Student: The target is the YcgL domain-containing protein CWE09_05510 from Gammaproteobacteria, or possibly one domain of it: MLCSIYKSLNKADTYLYLPHQELFSELPQTLQQLFTPHTLVTTLKVTPERRFARFQGAELINHIEQDGYFLQLPPTQQDLLTEFKARSQPSKSE

The starting design is a 65-residue minibinder: SFLERIFMRAYKYYLKKHKEFKKENPGIDVPNVDLVFDPKRFTVSVYLLDIEGRPVKKYILDLNQ

A model of the two together, with the target as the first chain:
């Protein structure tokens, strides 16, 4: 699956993954506002096996198949705490 | 809890370093982060990561302060 990654110039560290067949103008209005203005970061091929920092390609593809896009917001304090505890627990492999 | 107190120190350190990094490197995106506790050294490593999860910058917080 070929996706373009856009960076919001309105909200820091906020990115949109949009497959090339999807039009920006057909996105929900609130999402269009969030990414106005934007810049193109890159275009890349997404496979289910591809690893991203906080998710796998299969998760990204599932979001795109359901919603037509994937929105990556900045990680919250709670997101990072959950990941930190999971990585630091003795019963889990790091 | 102990782990939550360590996390809070590391998170505040990360926010500070992330802000400093973006100020010094405005053209470089680091939207992702790993916070890694090392109980033997009593440190937290802060990895600033690019959109693909590759390390761009590493900082070390010494928890003995």
């Amino acid at each position: 699956m070929l996706c373009s990654i856009y960076k919001s110039l309105n909200k820091a560290d906020t990115y949109l993954y949009l497959p090339h067949q999807e039009l920006f103008s057909e996105l929900p209005q609130t999402l269009q506002q969030l990414f106005t203005p934007h810049t193109l970061v890159t275009t890349l091929k997404v496979t289910p096996e591809r690893r991203f920092a906080r998710f796998q390609g299969a998760e990204l593809i599932n979001h795109i198949e359901q919603d037509g896009y994937f929105l990556q917001l900045p990680p919250t304090q709670q997101d990072l705490l959950t990941e930190f505890k999971a990585r630091s627990q003795p019963s889990k492999s790091e | 809890s102990f782990l939550e107190r360590i996390f809070m120190r590391a998170y505040k350190y990360y926010l500070k370093k992330h802000k400093e990094f973006k100020k010094e490197n405005p053209g470089i995106d680091v939207p992702n982060v790993d916070l890694v506790f090392d109980p033997k050294r009593f440190t937290v490593s802060v990895y600033l990561l690019d959109i693909e999860g590759r390390p761009v910058k590493k900082y070390i917080l010494d928890l003995n302060q």

Where do they meet?

Tutor: The site includes a target helix carrying Gln77, Leu80, Leu81, Phe84, Lys85 and Arg87, strands carrying Lys7, Tyr15 and Val41, and a loop around Arg50 to Arg54. The binder approaches with its first helix, first strand and loops. All structures and binding outcomes here are computed, not measured.

Student: Does D29H favour or disfavour binding?

Tutor: It is predicted to favour binding. In a binder loop, Asp29 forms a salt bridge with the target's Lys7. His29 gives that up but still rests against Lys7, reaches Tyr15 and Val41, and hydrogen-bonds to Tyr15. The ring probably covers this strand surface better. D29H enters the parent sequence, the best so far, on which each new design is built.

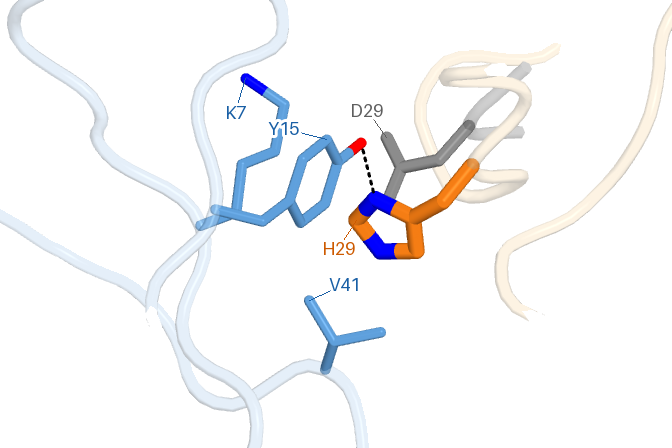
D29H near the target's Lys7, Tyr15 and Val41, with the old side chain gray, the new one orange and target residues blue. Dashes in these pictures mark polar contacts in a single prediction; some don't hold up in repeat predictions, and the text doesn't count them.

Student: Relative to that parent, is the N32S design a tighter or a looser binder?

Tutor: Tighter, in the prediction. Asn32, on the binder's first strand, touches the target's Ala53 and Arg54 and hydrogen-bonds to Gln72. Ser32 lets go of Ala53 and Gln72 and hydrogen-bonds to Arg54, which may suit a short hydroxyl side chain better. N32S is carried forward.

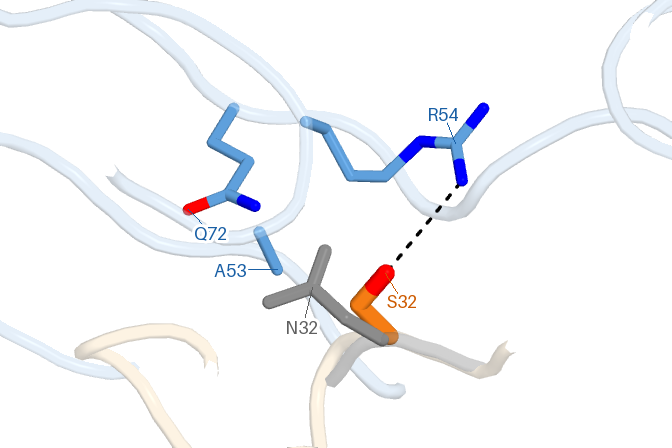
N32S with the target's Ala53, Arg54 and Gln72.

Student: Can V36W be regarded as beneficial?

Tutor: No, it is predicted to be inconsequential. Valine and tryptophan at this binder strand position both lie against the target's Arg87, and the larger ring finds no new partner. Val36 stays.

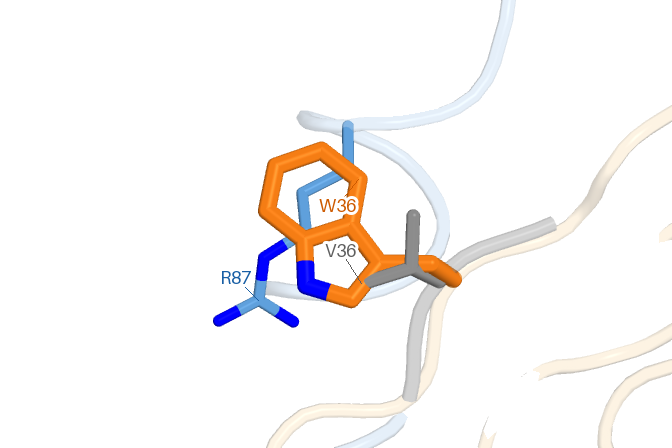
V36W beside the target's Arg87.

Student: True or false: H18K would boost affinity.

Tutor: False; predicted affinity stays level. His18, in the binder's first helix, only grazes the target's Asp13, whereas lysine forms a salt bridge with it. The binder's Lys22 already pairs with Asp13, so another positive charge may add little. His18 stays.

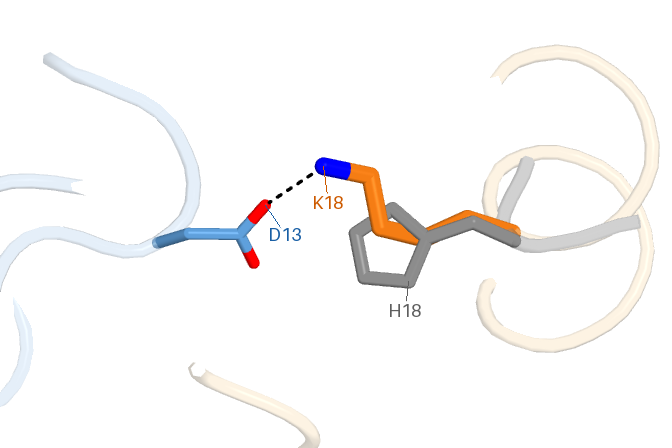
H18K beside the target's Asp13.

Student: How does F7I bear on binding?

Tutor: It strongly disfavours binding in the model. Phe7, in the binder's first helix, nestles against the target's Gln77, Leu80, Leu81 and Phe84. Isoleucine keeps the hydrophobic partners but misses Gln77, and the binder's Leu3 and Glu4 lose contact with the target's Ser88 and Lys85, respectively. A new hydrogen bond from the binder's Tyr11 to the backbone of the target's Pro75 does not compensate. A branched side chain apparently cannot replace the broad ring, so Phe7 stays.

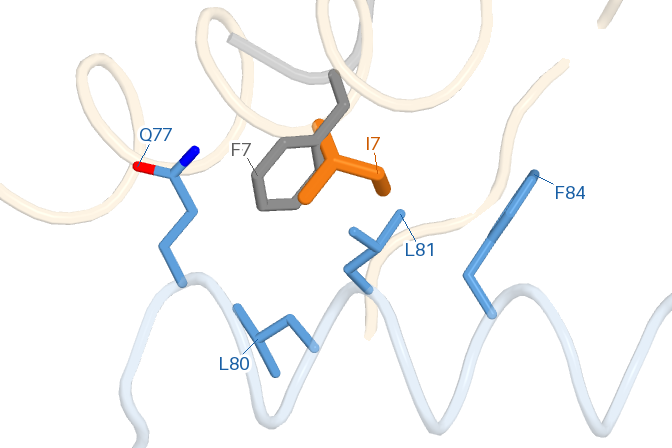
F7I among the target's Gln77, Leu80, Leu81 and Phe84.

Student: With Ser32 in place, is the reversal H29D tighter or looser?

Tutor: Looser, by prediction. Aspartate regains the salt bridge with the target's Lys7 and even keeps the Tyr15 contact and hydrogen bond, but it no longer reaches Val41. That suggests the ring's coverage matters more than the charge pair. His29 stays.

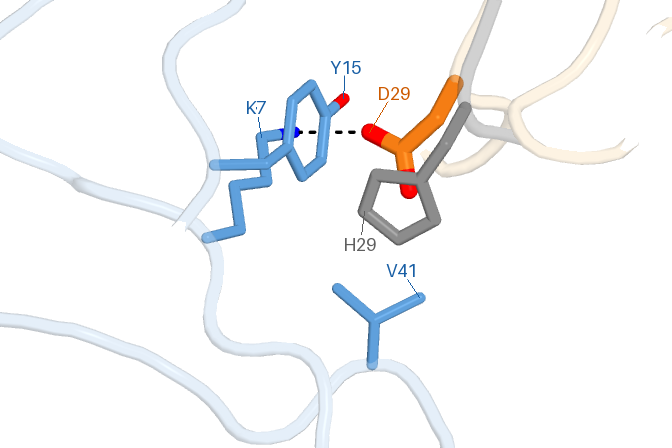
H29D with the target's Lys7, Tyr15 and Val41.

Student: Is I51T beneficial for engaging the target?

Tutor: No, it is predicted to be detrimental. Both residues at this binder loop position touch the target's Ile5 and Tyr15, so a change of partners does not explain it. Threonine is smaller and more polar, and plausibly suits this hydrophobic patch less well. Ile51 stays.

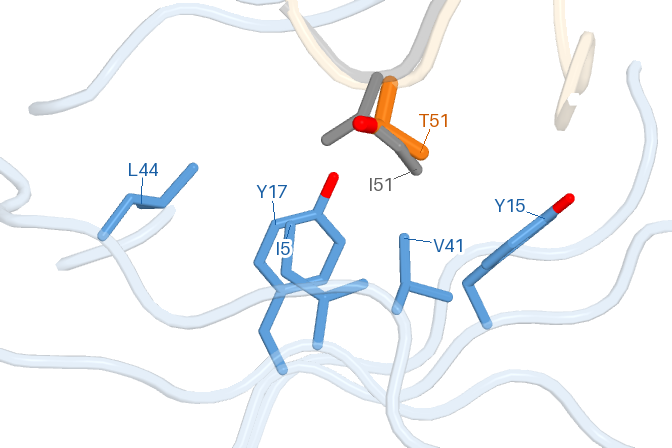
I51T near the target's Ile5, Tyr15, Tyr17, Val41 and Leu44.

Student: True or false: V30I would raise affinity.

Tutor: False; computed affinity holds about level. Val30, in a binder loop, hardly reaches the target's Tyr15, and isoleucine only brushes Tyr15 and Asp13. The extra carbon seems to have little to settle against. Val30 stays.

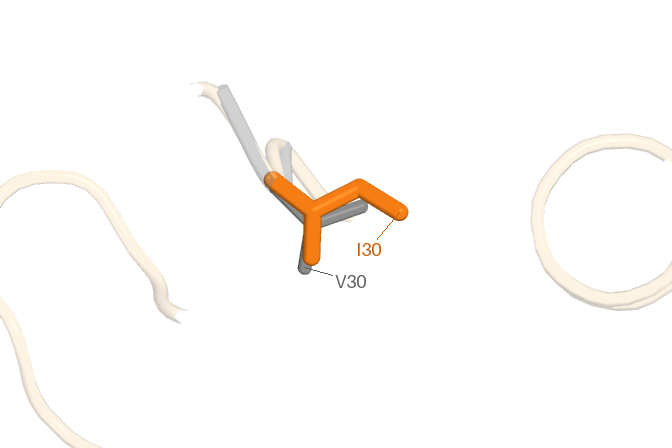
V30I, with no target residue close enough to be drawn.

Student: Does E52L favour or disfavour binding?

Tutor: It is expected to favour binding. The binder's loop residue Glu52 forms a salt bridge with the target's Arg50, while leucine lies against the target's Phe52 instead. Elsewhere, the binder's Lys22 settles against the target's Asp13. Covering an aromatic ring may be worth more than a charge pair that competes with water. E52L joins the parent sequence.

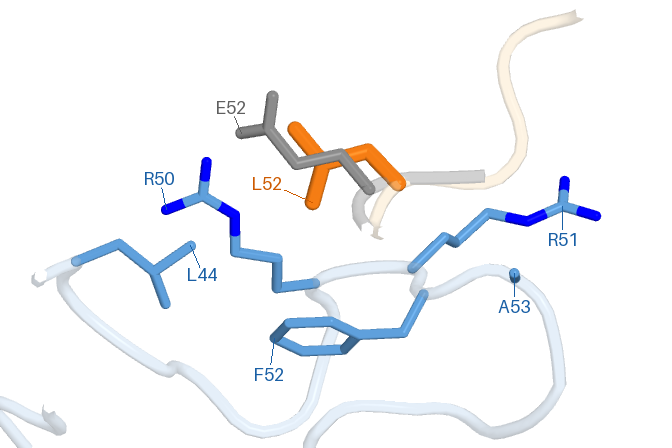
E52L near the target's Leu44, Arg50, Arg51, Phe52 and Ala53.

Student: Is D34E tighter or looser than this new parent?

Tutor: Neither; predicted affinity roughly matches the parent's. Asp34, on the binder's first strand, lies against the target's Arg87 and forms a salt bridge with it. Glutamate does the same, so the extra length appears tolerated. Asp34 stays.

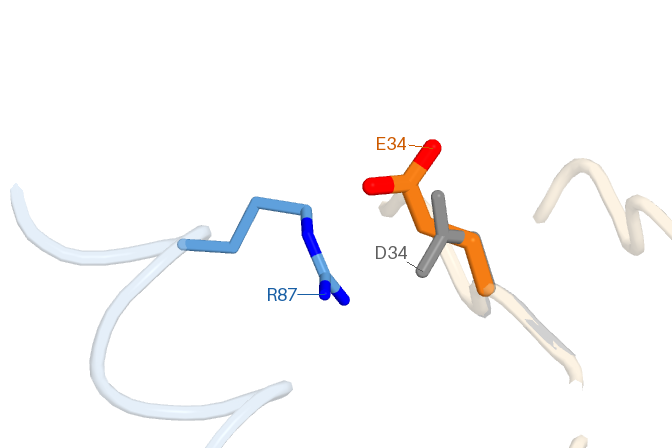
D34E beside the target's Arg87.

Student: Can F7M be counted as beneficial?

Tutor: No, it is highly detrimental in the prediction. Methionine retains the target's Leu80, Leu81 and Phe84 but, like isoleucine, loses Gln77. The binder's Leu3 also comes away from the target's Phe84 and Lys85. Being long and hydrophobic is apparently not enough, and Phe7 stays.

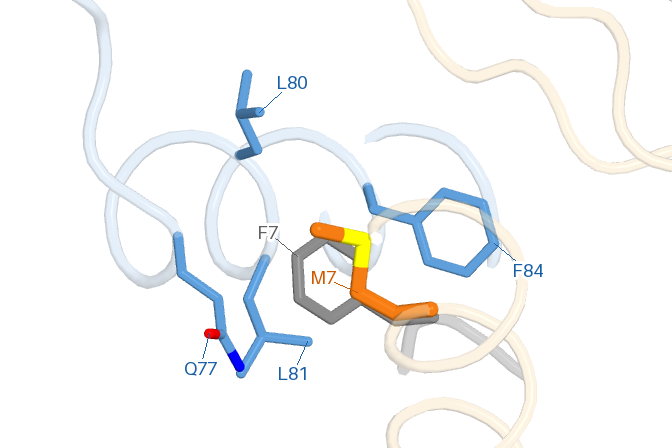
F7M among the target's Gln77, Leu80, Leu81 and Phe84.

Student: True or false: F7S would boost affinity.

Tutor: False; predicted affinity falls sharply. Serine touches only the target's Phe84, abandoning Gln77, Leu80 and Leu81. So small and polar a residue probably leaves much of this surface uncovered. Phe7 stays.

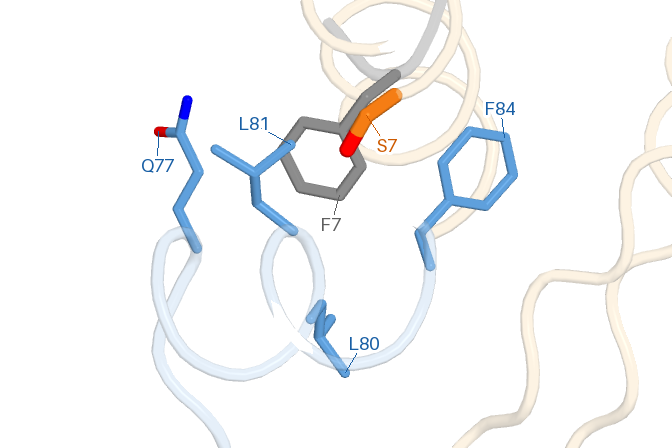
F7S with the target's Gln77, Leu80, Leu81 and Phe84.

Student: Does E4K help or hinder binding?

Tutor: It does neither in the model. Glu4, in the binder's first helix, forms a salt bridge with the target's Lys85; lysine loses it and leans on Leu81. Since reversing the charge has so little effect, that bridge seems dispensable. Glu4 stays.

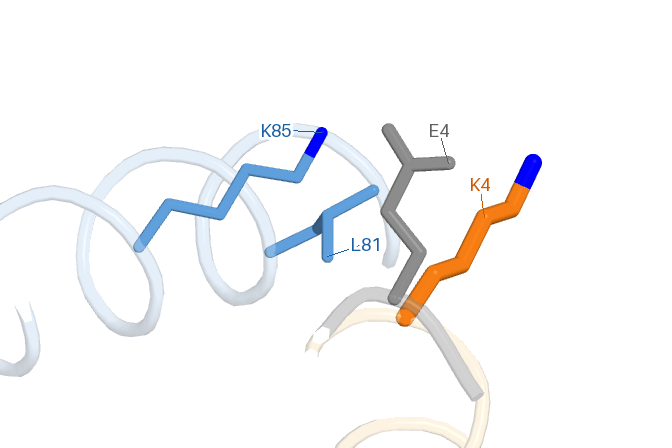
E4K near the target's Leu81 and Lys85.

Student: Is the F7N design tighter or looser?

Tutor: Much looser, as modelled. Asparagine keeps the target's Leu81 and Phe84 but loses Gln77 and Leu80, and it puts a polar amide on a largely hydrophobic surface. The binder's Asp34 also comes near the like-charged Glu83 of the target. Phe7 stays.

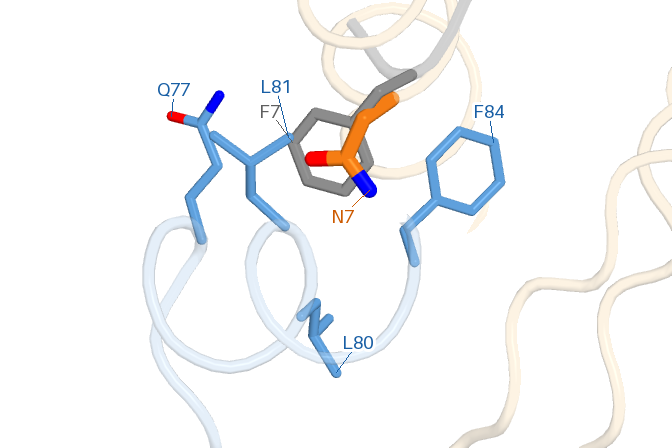
F7N among the target's Gln77, Leu80, Leu81 and Phe84.

Student: Would D50T be beneficial?

Tutor: No, it is inconsequential by prediction. Aspartate and threonine at this binder loop position both just skim the target's Ala53, so the charge probably has little to do at the interface. Asp50 stays.

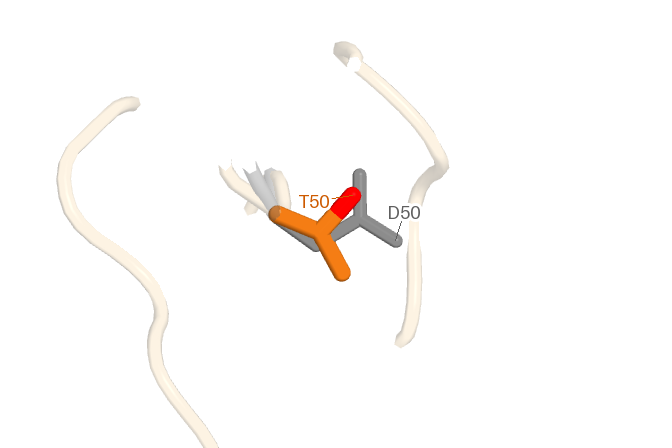
D50T, with no target residue near enough to be drawn.

Student: True or false: with Leu52 present, H29D would raise affinity.

Tutor: False; predicted affinity goes down. Aspartate pairs with the target's Lys7 but this time loses Tyr15 as well as Val41. The binder's Tyr14 and Ile51 also lose the target's Leu80 and Phe52, respectively. Both reversals miss Val41, which supports the idea that histidine's reach matters. His29 stays.

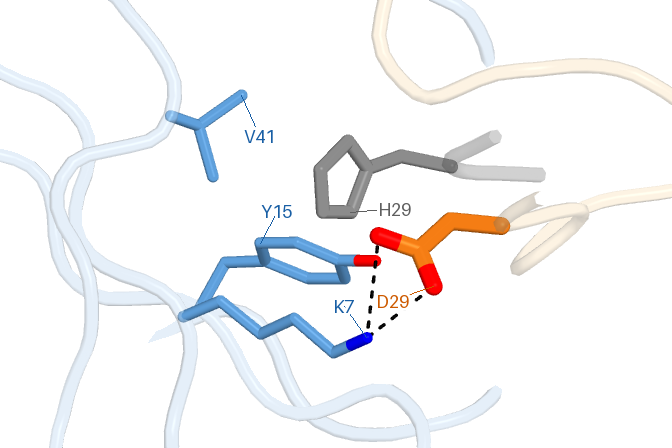
H29D beside the target's Lys7, Tyr15 and Val41.

Student: Does I6Y favour or disfavour binding?

Tutor: Neither, according to the prediction. Ile6, in the binder's first helix, rests on the target's Phe84, which tyrosine scarcely touches. The binder's Phe7, Leu35 and Phe37 also cover that ring, perhaps making this contact expendable. Ile6 stays.

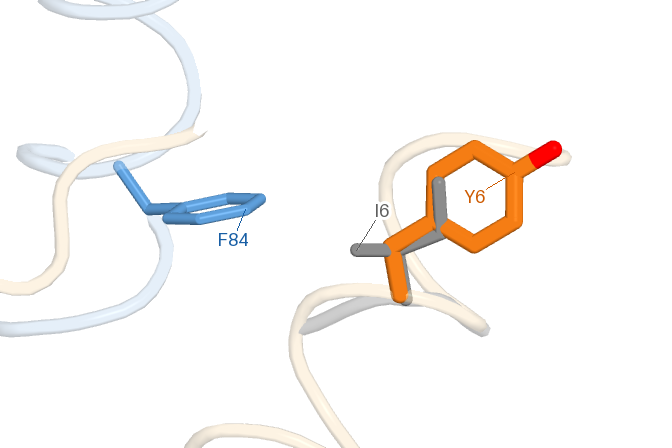
I6Y beside the target's Phe84.

Student: Is D34W tighter or looser than the parent?

Tutor: Looser, in the model. Tryptophan still lies against the target's Arg87 but cannot form the salt bridge. Since glutamate is tolerated here, the negative charge is probably what counts. Asp34 stays.

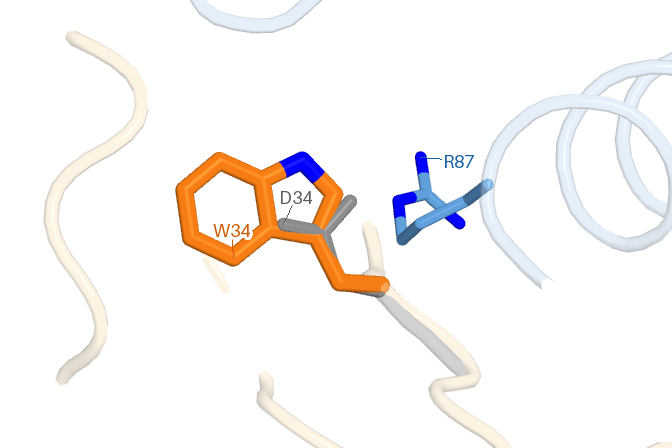
D34W beside the target's Arg87.

Student: Which design is best overall?

Tutor: The one combining D29H, N32S and E52L, which is predicted to bind far better than the start, with a confidently modelled interface: SFLERIFMRAYKYYLKKHKEFKKENPGIHVPSVDLVFDPKRFTVSVYLLDILGRPVKKYILDLNQ

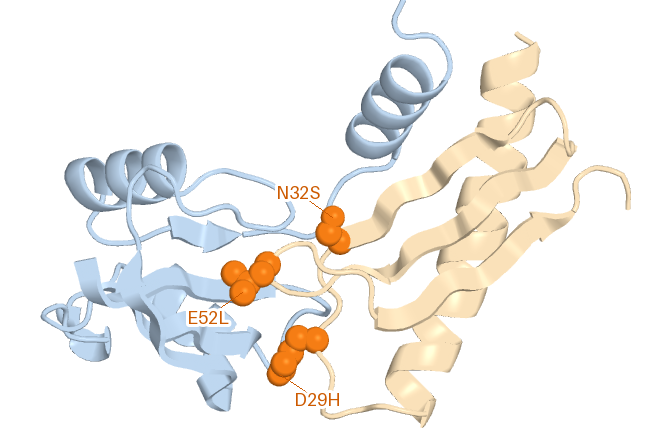
The whole final complex, with the target pale blue, the binder pale orange and side chains that differ from the start as orange spheres.

Student: What does this target want from a binder?

Tutor: Above all, the predictions favour phenylalanine at binder position 7, spanning the target's Gln77, Leu80, Leu81 and Phe84. Isoleucine, methionine, serine and asparagine all lose Gln77 and fare far worse, though no other aromatic is tried. The predictions also favour histidine at 29 across the target's Lys7, Tyr15 and Val41, a small hydrogen-bonding serine at 32 by Arg54, and an acidic residue at 34 for Arg87. At 51 and 52 they prefer hydrophobic side chains, with isoleucine on the target's Ile5 and Tyr15 and leucine on its Phe52.

They argue against giving up the ring at 7 or the charge at 34, and against making 51 polar. Salt bridges need judging individually: the one at 34 appears to matter, while those at 29 and 52 are worth trading for better packing. The changes tried at binder positions 4, 6, 18, 30, 36 and 50 make little predicted difference.